Engineering a nanobody against a PIN domain-containing protein

The surface this nanobody covers is built from several helices of its target, a PIN domain-containing protein, together with a short strand and neighbouring loops. Acidic side chains lie on one side of it and a hydrophobic patch on the other. All structures and outcomes here are computed, and every statement about binding rests on a predicted score for the interface, with nothing measured.

Target sequence: MAAYTTDAVSLLVYLVDALPQEADQVFAEAEAGETVIKTPSTAIAEVLYSVSRDKDIRGISLTGTPEDARQALVGNGPISVAPVGNAELAEYAQLLDEFSIHDGLIVASHRAQETDAILTTDGVISNAGYKTIWE

Starting nanobody: EVQLVESGGGLVQTGGSLRLSCTASGSILNIYRGGWYRQVPGTQYELVAGIAGERLTYYEDSVKGRFTISRDNAKNTLYLQMNSLKPEDTGMYYCAGINLETAEYSWGQGTQVTVSS

Residues are numbered sequentially along each chain, without an antibody numbering scheme. Each variant is made from the working design, the best so far, and compared with it.

Variant 1. Y58S shortens a CDR2 tyrosine that lies across target L15, V16, D17, I60 and L62. Computed binding is essentially unchanged, and the working design stays as it is. Serine reaches only target V16, which suggests that the ring's broad coverage contributes less than its size implies.

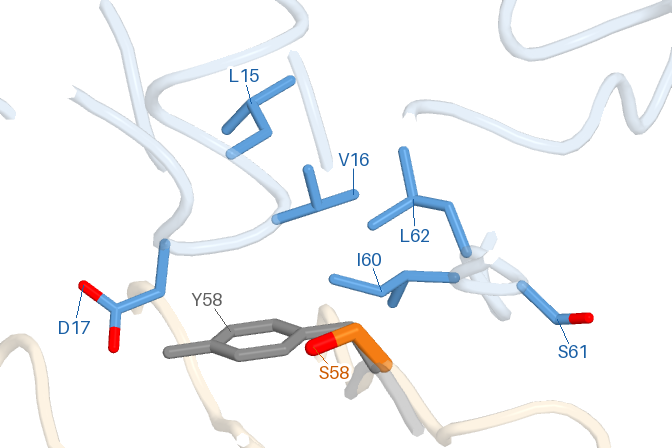
Y58S beside target L15, V16, D17, I60 and L62, with the old side chain gray, the new one orange and target residues blue. Only one of the repeated predictions is pictured each time, with dashes for its possible hydrogen bonds; a bond that most other predictions lack is treated as absent in the text.

Variant 2. Y59L alters the next CDR2 residue, whose backbone hydrogen-bonds to that of target S61. The variant outperforms in silico and becomes the working design. Leucine keeps the bond, as expected of a main-chain interaction, while binder Y32 loses touch with target N76 and binder Y58 with target L62. These contacts do not explain the gain.

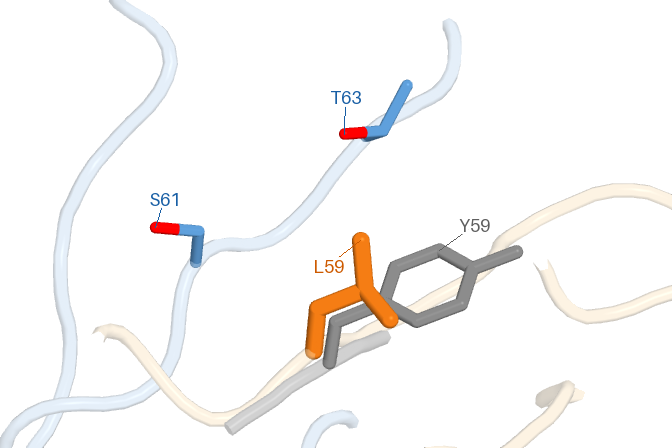
Y59L near target S61 and T63.

Variant 3. L100M replaces a CDR3 leucine that rests against target E31. Predicted affinity is lower, so leucine stays. Methionine only grazes target E31 and A32; its flexible, unbranched chain may fit here less snugly.

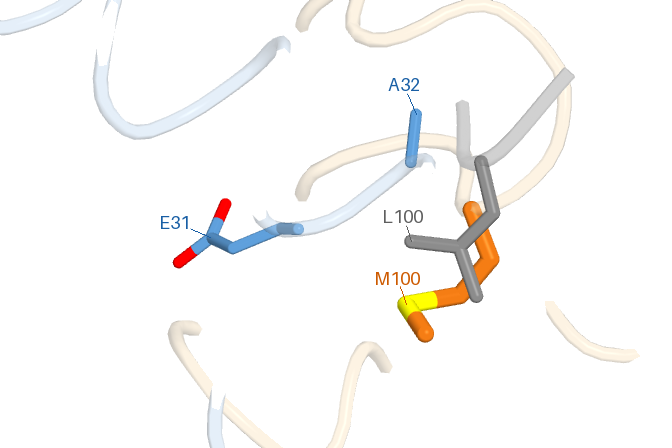
L100M near target E31 and A32.

Variant 4. L100F puts an aromatic ring in place of the same leucine beside target E31. Computed binding goes down, and the substitution is dropped. Phenylalanine still meets E31, but binder Y105 leaves target D24 and hydrogen-bonds to target D17 instead. The ring may be an awkward fit for this site.

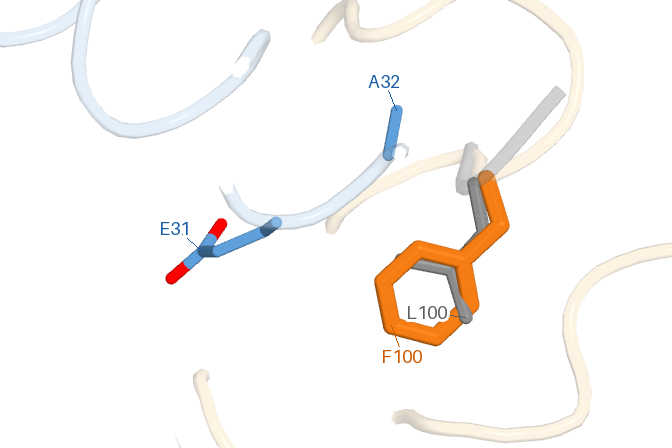
L100F beside target E31 and A32.

Variant 5. L56A and Y58R change CDR2 together. Binder L56 nestles among target L15, L62, G64, D68 and A69, while Y58 covers target V16, D17 and I60. The pair is a far poorer predicted binder and is discarded. No reliable pose emerges from which to read contacts. Losing leucine's hydrophobic bulk is a plausible cause, but the arginine could also be responsible.

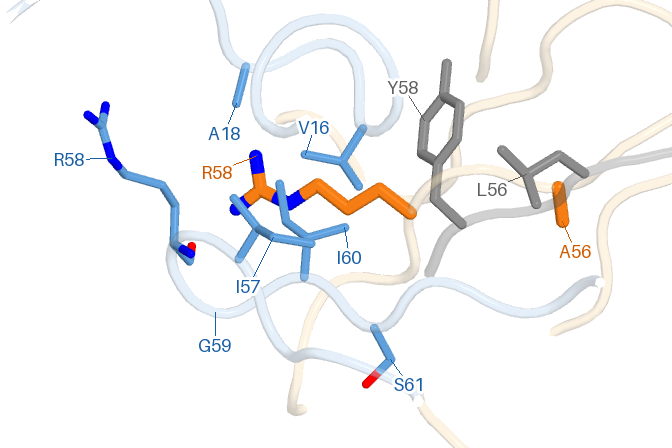
L56A and Y58R overlaid on the earlier design's pose, with target V16, A18, I60 and S61.

Variant 6. Y105R replaces a CDR3 tyrosine that leans on target D24 and hydrogen-bonds to it. Computed binding goes up, and this is the new working design. Arginine forms salt bridges with target D17 and D24, and binder Y58 gains a hydrogen bond to D17. A long, positively charged side chain probably suits these neighbouring carboxylates better than a neutral hydroxyl does.

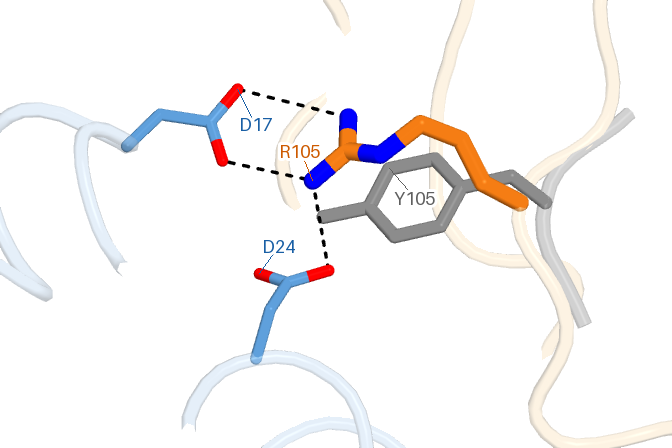
Y105R with target D17 and D24.

Variant 7. E54I and L56V both lie in CDR2. Binder E54 has no consistent target contact, whereas L56 sits among target L15, L62, G64, D68 and A69. Predicted affinity is much lower, and neither substitution is kept. The complex cannot be modelled with confidence. Valine may be too short to fill leucine's place, which would agree with variant 5, although neither variant changes position 56 alone.

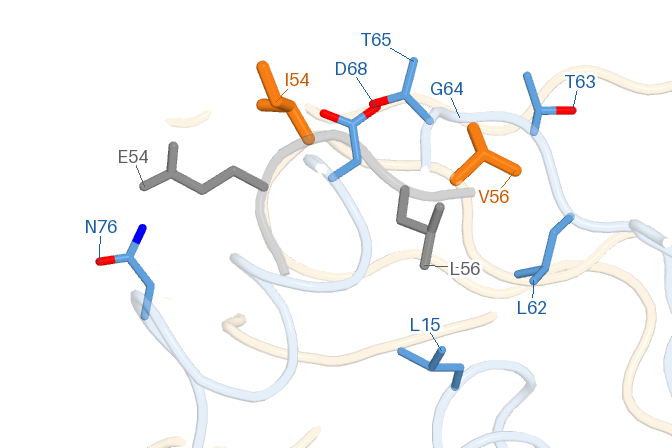
E54I and L56V superimposed on the earlier design's pose, near target L15, L62, G64 and D68.

Variant 8. T57L changes a CDR2 threonine whose backbone pairs with that of target T63. The variant underperforms badly in silico and is set aside. It yields no dependable pose. Leucine could in principle make the same backbone bond, so threonine's small, beta-branched side chain may help hold the extended shape that the pairing needs.

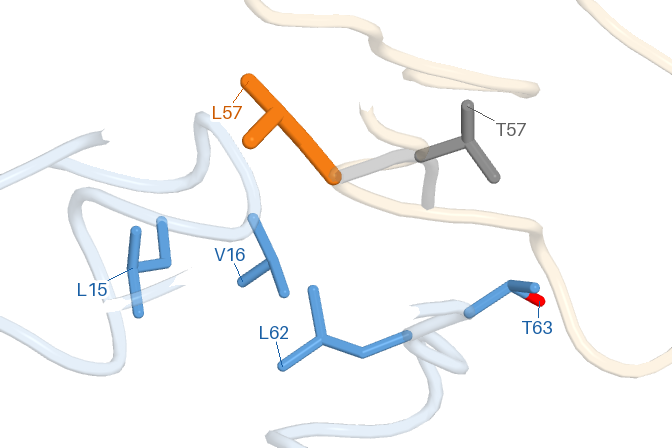
T57L placed on the earlier design's pose, near target L62 and T63.

Variant 9. L100F again replaces the leucine against target E31, now in a binder carrying R105. The result is inferior by the score, and L100 remains. Phenylalanine touches E31 and no other contact changes, so the shift of binder Y105 in variant 4 is unlikely to be the whole reason for that loss.

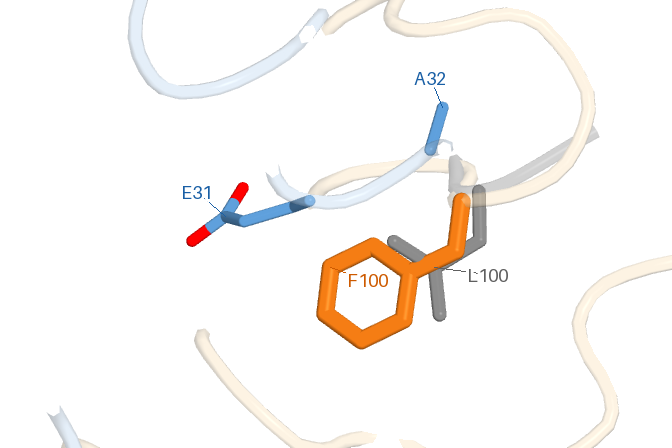
L100F next to target E31 and A32.

Variant 10. A103V and R105G alter CDR3. Binder A103 touches target E29 and hydrogen-bonds through its backbone to target Q25, while R105 bridges target D17 and D24. Computed binding goes down sharply, and the pair is rejected. Valine meets target A28 and E29 without the Q25 bond, and glycine makes no lasting contact. Farther away, binder Y58 loses its bond to target D17, and binder D61 parts from target G59. The lost salt bridges probably matter, but the effects of the two substitutions cannot be separated.

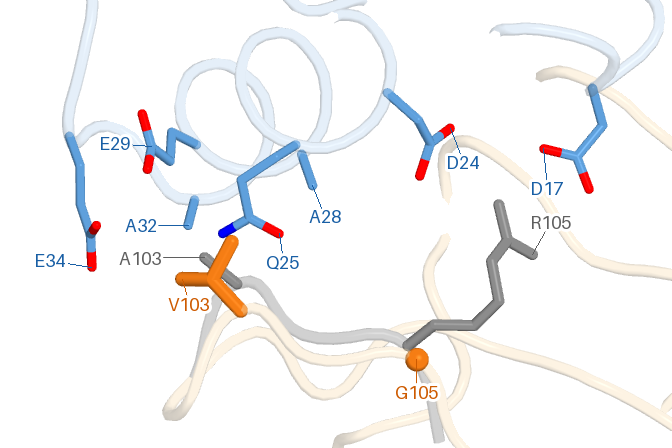
A103V and R105G among target D17, D24, Q25, A28 and E29.

Variant 11. A52Q lengthens a CDR2 alanine that touches target L15, and L59Y restores the original tyrosine where the backbone pairs with target S61. This is a better predicted binder, and both substitutions enter the working design. Glutamine lies against target Y14 and L15 and hydrogen-bonds to the Y14 backbone, while position 59 keeps its pairing. Binder Y58 regains target L62 but gives up its bond to target D17. Glutamine's reach and amide group offer a likely explanation, though it is not tested alone.

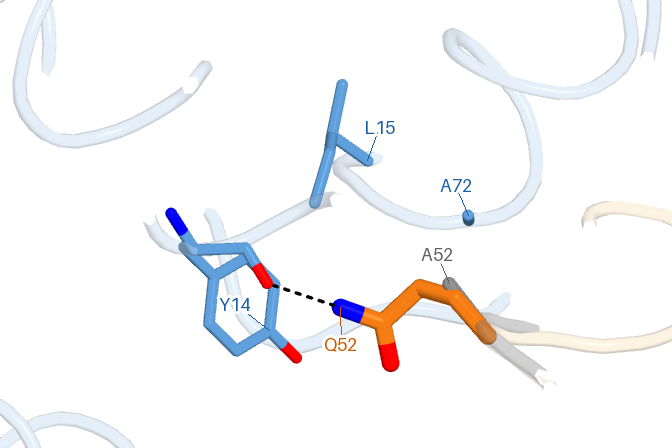
A52Q with target Y14, L15 and A72.

Variant 12. R33Y replaces a CDR1 arginine that lies against target Y14 and D17 and forms salt bridges with target D17, D24 and E31. Predicted affinity is far lower, so arginine stays. The model finds no convincing pose. Tyrosine offers bulk and a hydrogen-bonding group, but presumably cannot replace a positive charge amid these acids.

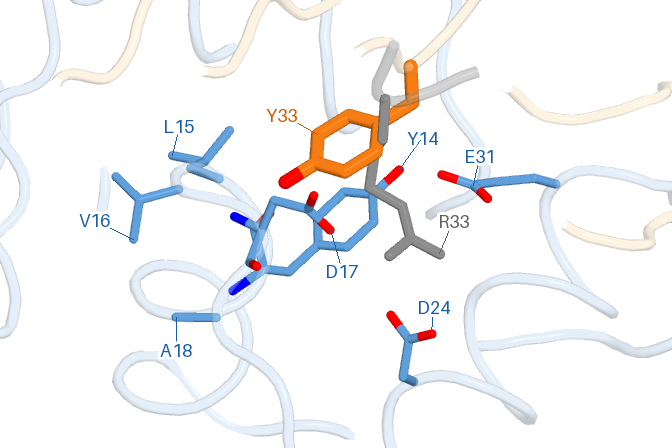
R33Y laid onto the earlier design's pose, among target Y14, D17, D24 and E31.

Variant 13. R33M exchanges the same arginine, partner to target D17, D24 and E31, for a long neutral side chain. This variant is also greatly inferior by the score and is not retained. Its placement on the target is again uncertain. Methionine roughly mimics arginine's aliphatic stem, so both results at this position point to the charged tip as the important part.

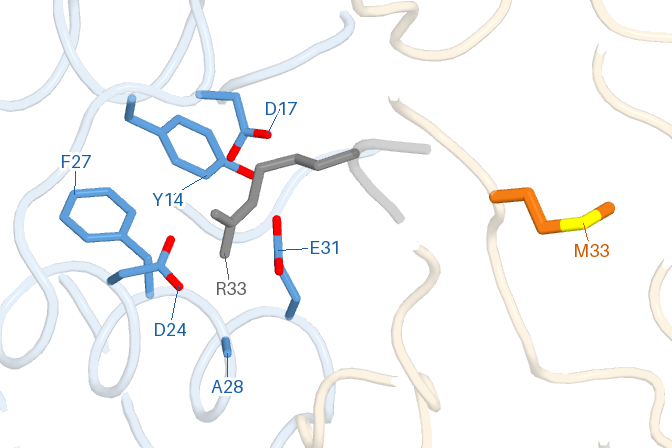
R33M overlaid on the earlier design's pose, among target Y14, D17, D24 and E31.

Variant 14. Y58K puts lysine in place of the tyrosine covering target V16, D17, I60 and L62. The two designs are about level in silico, and Y58 is kept. Lysine runs along target L15, V16 and I60 and hydrogen-bonds to the L15 backbone, while binder Q52 loses its contact with L15. Gains and losses may cancel, and as with serine the ring appears dispensable.

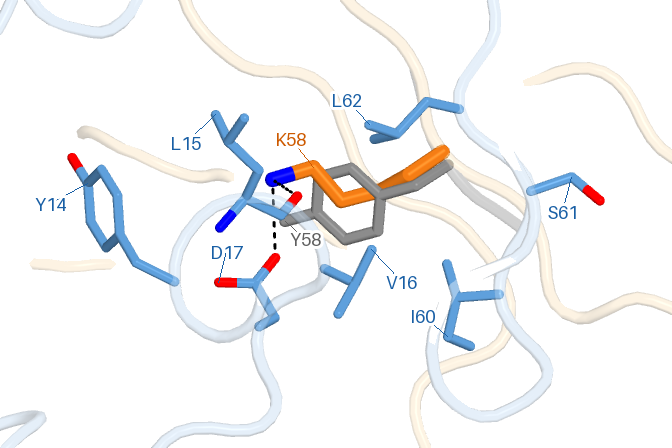
Y58K beside target L15, V16, D17, I60 and L62.

Variant 15. Y58N tries a short amide for that tyrosine over target V16, D17, I60 and L62. The variant underperforms in silico and is dropped. Asparagine touches target V16, I60 and L62 and bonds to the L15 backbone. Since the smaller, equally polar serine is tolerated in variant 1, neither size nor these contacts account for the loss.

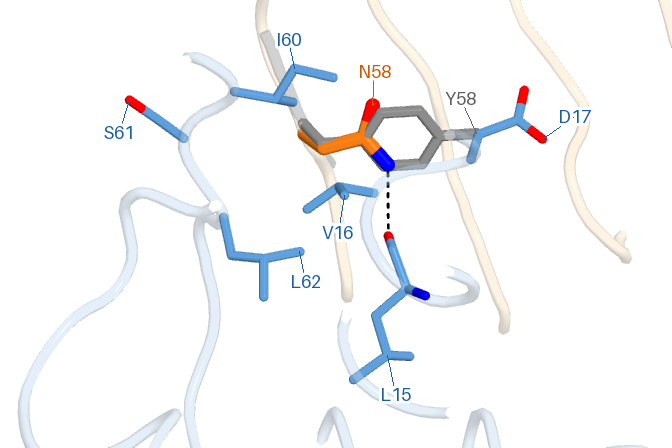
Y58N near target L15, V16, I60 and L62.

Variant 16. Q52V and R55G shorten two CDR2 residues. Binder Q52 contacts target Y14 and L15 and bonds to the Y14 backbone, and R55 rests on target D68. Computed binding goes down, leaving the working design unchanged. Valine touches only Y14, without the hydrogen bond, and glycine merely brushes target T63, G64 and D68. Either loss could be responsible, and new contacts from binder Y32 to target A72 and N76 evidently do not compensate.

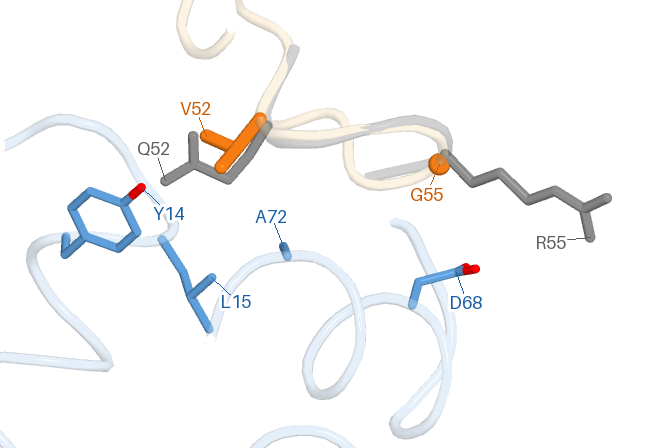
Q52V and R55G with target Y14, L15, D68 and A72.

Variant 17. L100Y puts a hydroxyl-bearing ring in place of the leucine against target E31. It is a poorer predicted binder, and leucine is retained. Tyrosine touches target E31 and A32, so wider contact alone brings no benefit. Taken with methionine and phenylalanine, this suggests that the site prefers leucine's compact, branched shape.

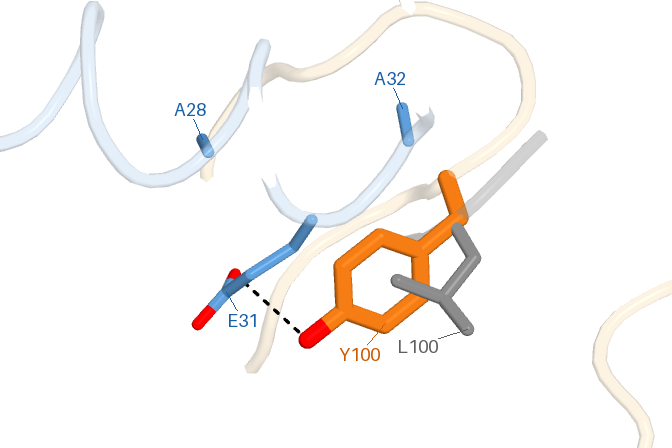
L100Y near target A28, E31 and A32.

The best design overall is variant 11, which differs from the start by A52Q and Y105R, position 59 having returned to tyrosine. Its interface is modelled with confidence, and its predicted affinity is far higher than that of the starting nanobody.

Final nanobody: EVQLVESGGGLVQTGGSLRLSCTASGSILNIYRGGWYRQVPGTQYELVAGIQGERLTYYEDSVKGRFTISRDNAKNTLYLQMNSLKPEDTGMYYCAGINLETAERSWGQGTQVTVSS

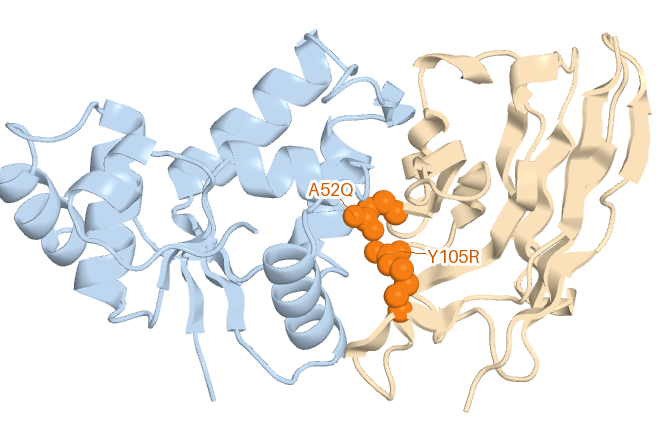
The whole final complex, with the target pale blue, the binder pale orange and the side chains that differ from the start as orange spheres.

Against this target, the predictions favor positive charge facing the acidic cluster: binder R33 against target D17, D24 and E31, and binder R105 against D17 and D24. Along the target strand they favor backbone pairing from binder positions 57 and 59, with threonine at 57 and either leucine or tyrosine at 59. They prefer leucine at binder position 100. On the evidence of paired substitutions only, they also favor leucine at 56 for the hydrophobic patch, and glutamine at 52 to reach the target Y14 backbone. Binder position 58 is more permissive, accepting tyrosine, serine or lysine, though asparagine fares worse. The changes to avoid are neutral residues at 33, leucine at 57, aromatic rings or methionine at 100 and, less certainly, shorter side chains at 56 or glycine at 105.